User: The target is a cyclophilin-like domain-containing protein from the Terrabacteria group, possibly a single domain of it. What site does it offer a 65-residue minibinder?

Target: MKKNRKRVLCMILAAGFLMAGCSSSDDNNTSSSSSANTPTTNASSSVPTEFIPELEVSFGRDGEPFTMNLYDNDTARAISRYVGTSDWNLPIYHYDDYENYEVMQYYDIPDRYEIPSNPETITSEKAGEVYYSAPNRIVLFYKDATVTGEYTKLGTFDATQEFVSAVENNPVVEGWSNKIVSIRPVN

Starting design: NESEDYDDMQQFFGRFRHFLGRRARELRRAGRPVTLANVFTPEDEAAFLRQFAAMMQRMARRAQQ

Model: The modelled site spans a largely hydrophobic helical stretch near the target's N-terminus, some strand residues, and loops around target Y93–D97, I109–R112 and G175–N178. All structures and binding effects here are computed predictions, not laboratory measurements. Each round is compared with the reference, the best design so far.

User: How would Q10→S + F12→W change the binder's engagement with the target?

Model: It weakens predicted engagement, so the start remains the reference. The mutations shorten a polar side chain and enlarge an aromatic one in binder helix 1. Neither design is placed reliably, so contacts cannot explain the result.

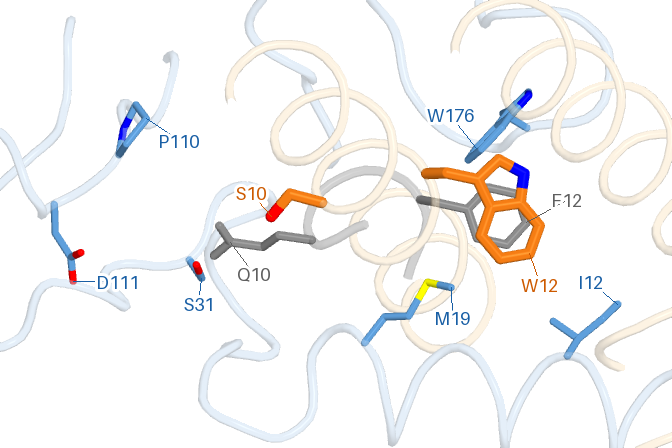
Q10→S + F12→W with target I12, D111 and W176, showing old side chains in gray, new ones in orange and target residues in blue. In every panel, a dashed line is a polar contact in that particular model; the description keeps to bonds found in a majority of the models.

User: How does S3→D + F13→W look for binding?

Model: Promising: predicted binding improves, and both mutations enter the reference. Helix 1 now has a defined placement, with binder D3 forming a salt bridge to target R112 and binder W13 resting against target I12. Charge pairing or the broader ring could be responsible.

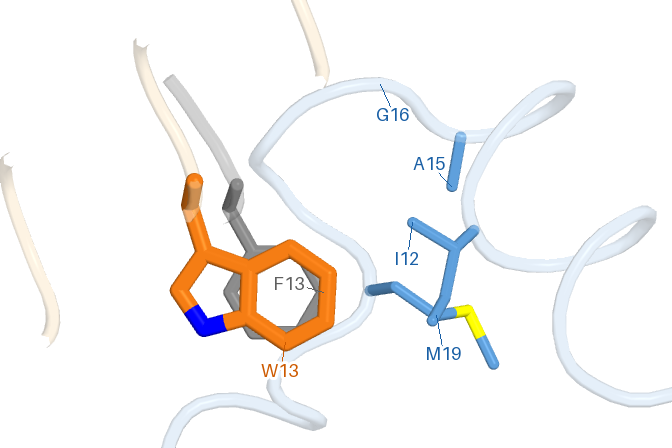
F13→W with target I12, A15 and M19.

User: Evaluate F12→W + R22→N: better binder, worse binder, or equivalent?

Model: A far worse binder in the prediction, so the reference stands. In helix 1, binder F12 meets target W176, while binder R22 pairs with target D96 and D97 and hydrogen-bonds to the target's Y93 backbone. The variant has no reliable placement. Asparagine lacks arginine's reach and charge, and tryptophan may be too bulky, as it also appears in the first round's loss.

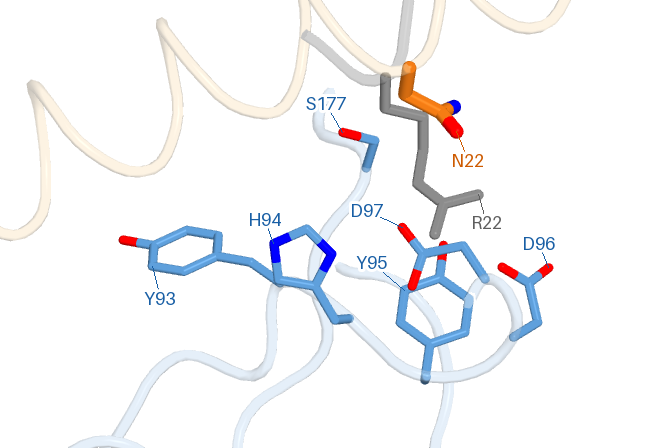
R22→N with target Y93, Y95, D96 and D97.

User: Is the A47→E variant predicted to strengthen or weaken binding?

Model: Predicted to strengthen it greatly, and it becomes the reference. In binder helix 2, alanine touches target G175, whereas glutamate also reaches W176. The binder shifts: its Y6 meets target R112 and its Q10 bonds to the target's D111 backbone, though its F40 leaves target L9. The longer side chain may favor a better overall seating.

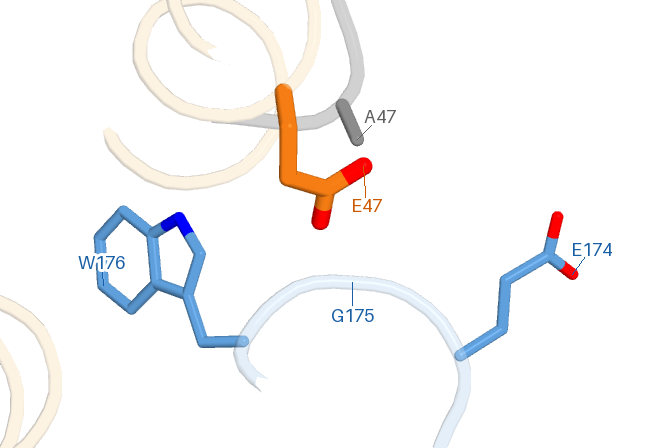
A47→E with target E174, G175 and W176.

User: Is binding impaired by W13→H + F16→V?

Model: Yes, severely in the prediction, and neither is kept. In helix 1, binder W13 lies against target A15, but histidine finds no lasting partner. Binder F16 spans target I12 and W176, while valine reaches only I12. The binder moves, gaining a hydrogen bond from its E47 but losing contacts at its Q10 and F12. Smaller side chains probably underfill this hydrophobic surface.

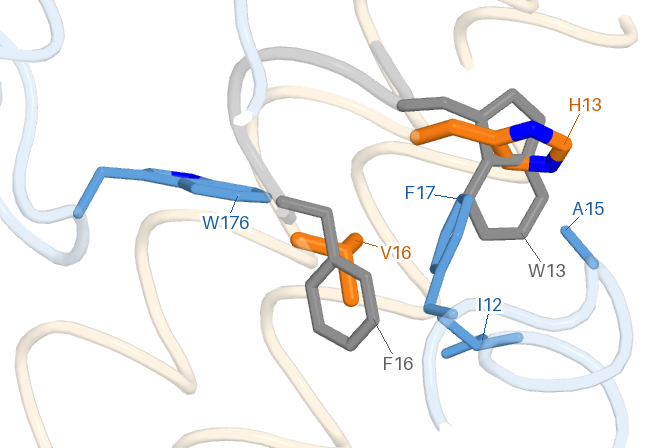
W13→H + F16→V with target I12, A15 and W176.

User: What does D3→G + F16→W do to affinity for the target?

Model: It sharply reduces predicted affinity, so the reference stays. Binder D3 pairs with target R112 and binder F16 contacts target I12 and W176, but the variant cannot be placed with confidence. Glycine may loosen helix 1, and tryptophan may not fit where phenylalanine does.

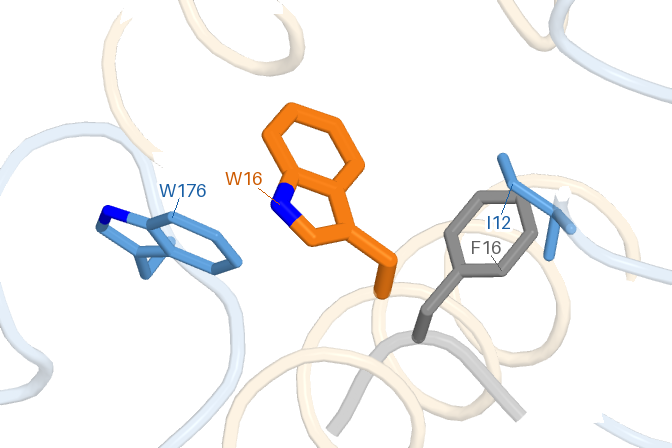
F16→W with target I12 and W176.

User: How would R17→F + E47→H change engagement?

Model: It greatly weakens modelled engagement and is set aside. In the reference, binder R17 in helix 1 touches target C22, and binder E47 sits against target G175 and W176. The variant has no dependable pose. Both mutations replace flexible charged side chains with rings, and either could spoil the fit.

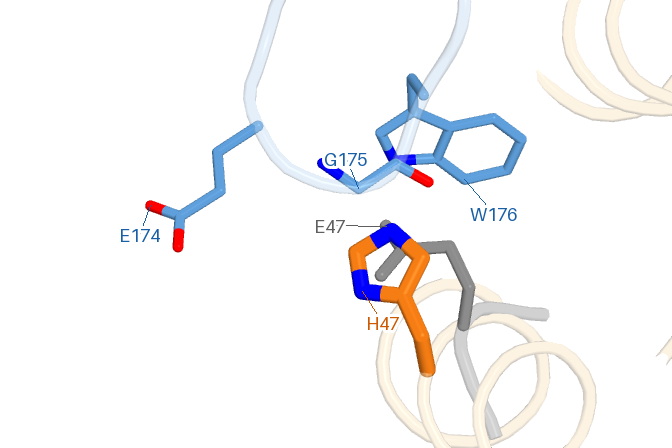
E47→H with target E174, G175 and W176.

User: How does Q10→H look for binding?

Model: Poor; predicted binding deteriorates, so glutamine stays. Binder Q10 nestles against target D111 and bonds to its backbone. Histidine still hydrogen-bonds to that residue, but the pose shifts and binder Y6 loses target R112. The flexible amide seems better shaped for this loop.

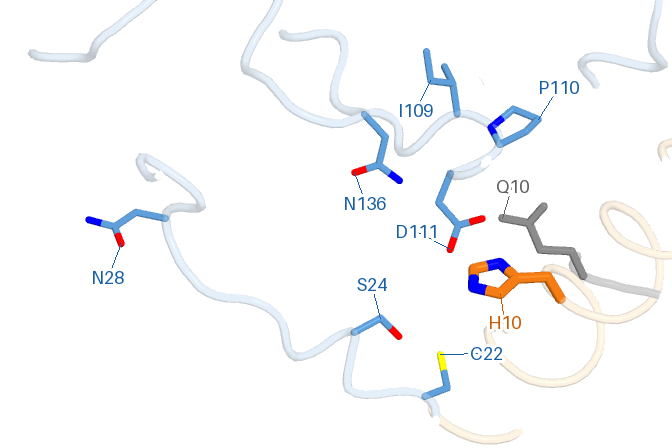
Q10→H with target I109, P110 and D111.

User: Is E4→Q + Q11→F predicted to strengthen or weaken binding?

Model: Predicted to strengthen it, and both helix 1 mutations join the reference. Binder Q11 bonds to the target's N89 backbone and touches P91; phenylalanine trades that bond for packing across target L90, P91, D108, I109 and P110. Binder H18 also gains target H94. Binder position 4 goes from grazing target T85 and S86 to no stable contact, so burying the ring is the likelier cause, though it is not tested alone.

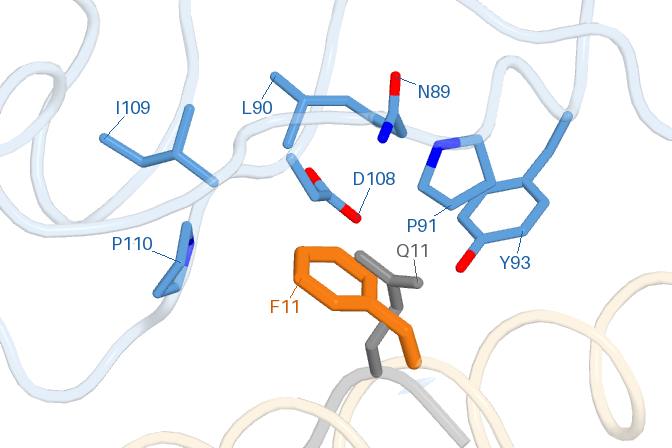
Q11→F with target L90, P91, D108, I109 and P110.

User: Is binding impaired by D3→N + H18→Y?

Model: Yes, predicted binding is impaired, and the reference holds. Binder N3 still touches target R112, without the salt bridge. Farther along helix 1, tyrosine meets target Y93 and H94 as histidine does. Binder Q4 gains target D87, but binder D7, F11 and R22 give up some interactions. The lost charge or the larger ring could be at fault.

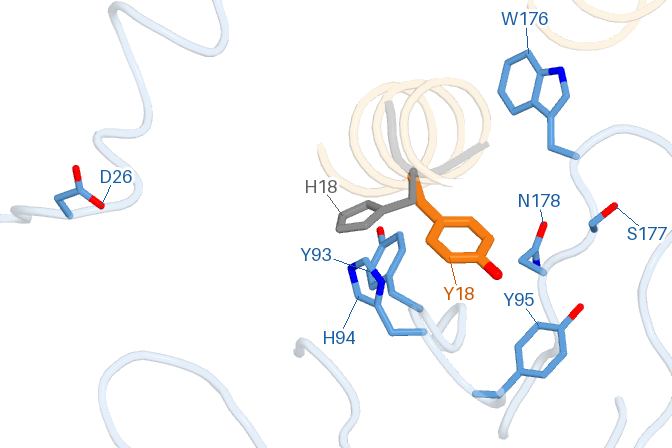
H18→Y with target Y93 and H94.

User: What does R25→K + L36→F do to affinity?

Model: It leaves predicted affinity about the same, and neither is carried forward. Lysine in binder helix 1 preserves arginine's salt bridge with target D97, suggesting that either positive side chain serves. In the binder's loop, L36 rests on target L9, whereas phenylalanine only brushes target R5, at no evident net cost.

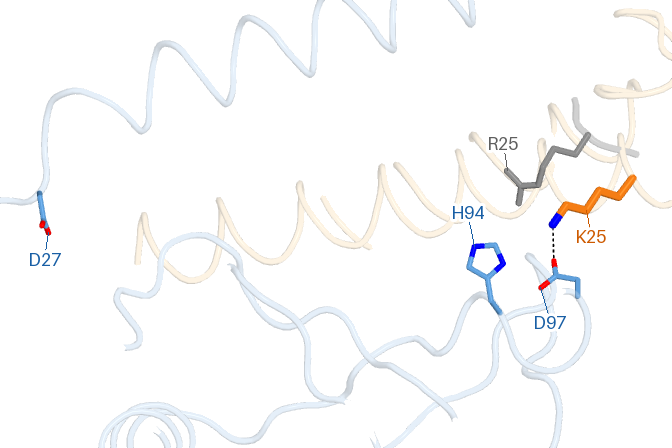
R25→K with target D27, H94 and D97.

User: How would H18→N change engagement?

Model: It leaves modelled engagement essentially unchanged, so histidine stays. Binder H18 lies against target Y93 and H94. Asparagine keeps the first contact and hydrogen-bonds to the second residue, apparently a fair exchange.

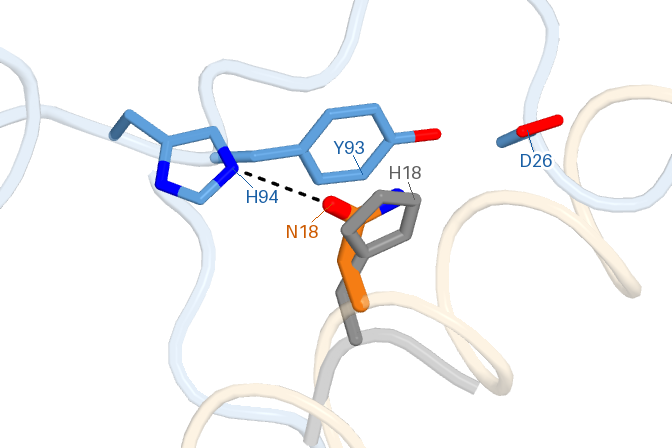
H18→N with target D26, Y93 and H94.

User: How does F16→R + E47→Q look for binding?

Model: Very poor; predicted binding deteriorates steeply, and both are dropped. Unlike phenylalanine, binder R16 misses target I12 and only skims W176. Binder Q47 keeps target G175 and bonds to its backbone, but loses W176. Reduced packing around that tryptophan, along with a charge in a hydrophobic spot, plausibly explains the loss.

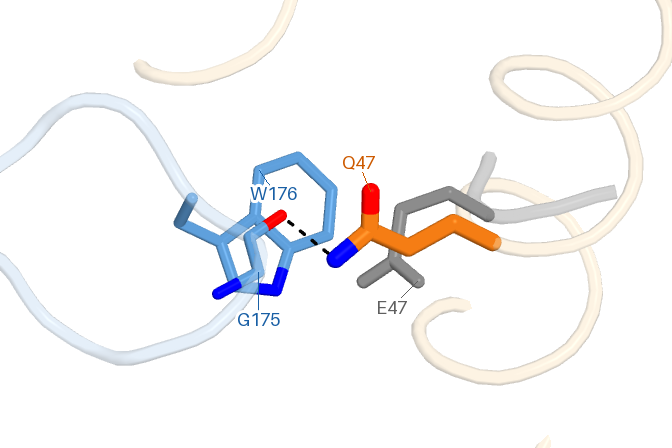
E47→Q with target G175 and W176.

User: Evaluate Y6→K + R22→H: better, worse, or equivalent?

Model: A worse binder by prediction, leaving the reference in place. In helix 1, binder Y6 bonds to target D111 and leans on R112, while lysine holds neither. Binder H22 merely grazes target Y95, without arginine's salt bridges to target D96 and D97 or its bond to the Y93 backbone. Either loss could matter.

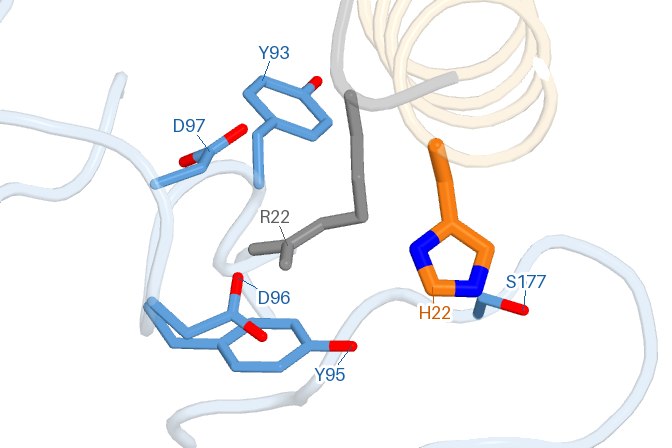
R22→H with target Y93, Y95, D96 and D97.

User: Is D3→S predicted to strengthen or weaken binding?

Model: Neither; predicted binding stays about the same, and the reference keeps aspartate. Serine touches target R112 without the salt bridge, so that bridge seems dispensable here. This hints that F13→W drives the earlier gain alongside S3→D, and H18→Y the loss alongside D3→N, although neither is isolated.

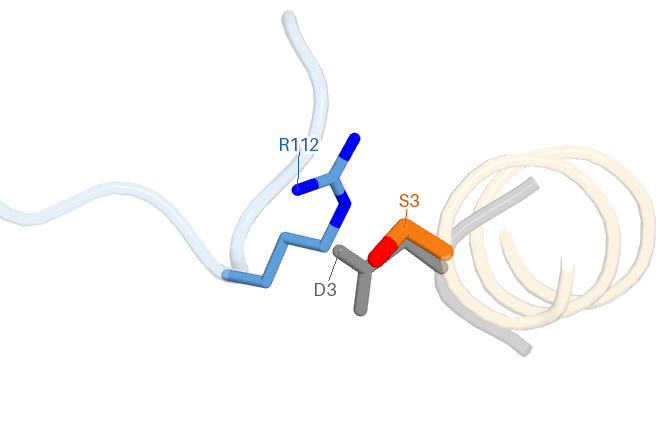
D3→S with target R112.

User: Which design is best overall?

Model: The one carrying S3→D + E4→Q + Q11→F + F13→W + A47→E. It is predicted to bind far better than the start, with a confidently modelled interface.

Its sequence: NEDQDYDDMQFFWGRFRHFLGRRARELRRAGRPVTLANVFTPEDEAEFLRQFAAMMQRMARRAQQ

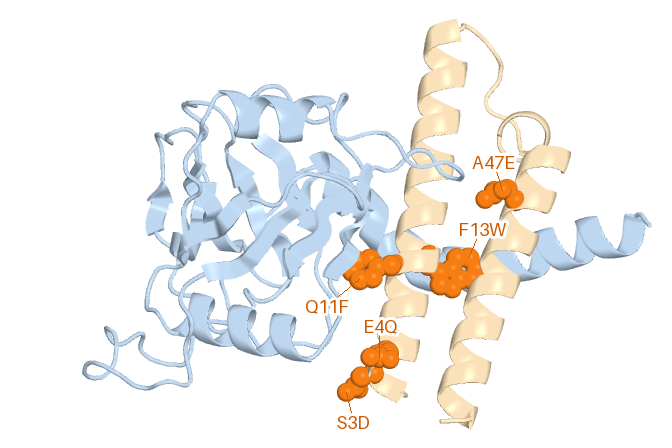
The whole final complex, with the target pale blue, the binder pale orange and side chains that differ from the start as orange spheres.

User: What does this target want from a binder?

Model: The predictions favor close packing around target W176 and I12. Binder F12, F16, F19, E47, F48 and Q51 gather around the tryptophan, and F16 and F48 also reach the isoleucine. Glutamate at binder position 47 has the clearest support, giving a large gain by itself. Paired mutations also point to binder F11 against the patch around target P91 and P110, and binder W13 against the target's helix.

The target's loops favor polar partners: binder Y6 and Q10 for hydrogen bonds to target D111, and a long, positive R22 for target D96 and D97. There is more latitude at binder position 3 (aspartate or serine), 18 (histidine or asparagine) and probably 25 (arginine or lysine).

In the binder, the predictions disfavor histidine at 10. They also argue against tryptophan at 12, smaller, bulkier or charged replacements for F16, shorter side chains at 22, and histidine or glutamine at 47, though these warnings all come from paired mutations whose separate effects remain uncertain.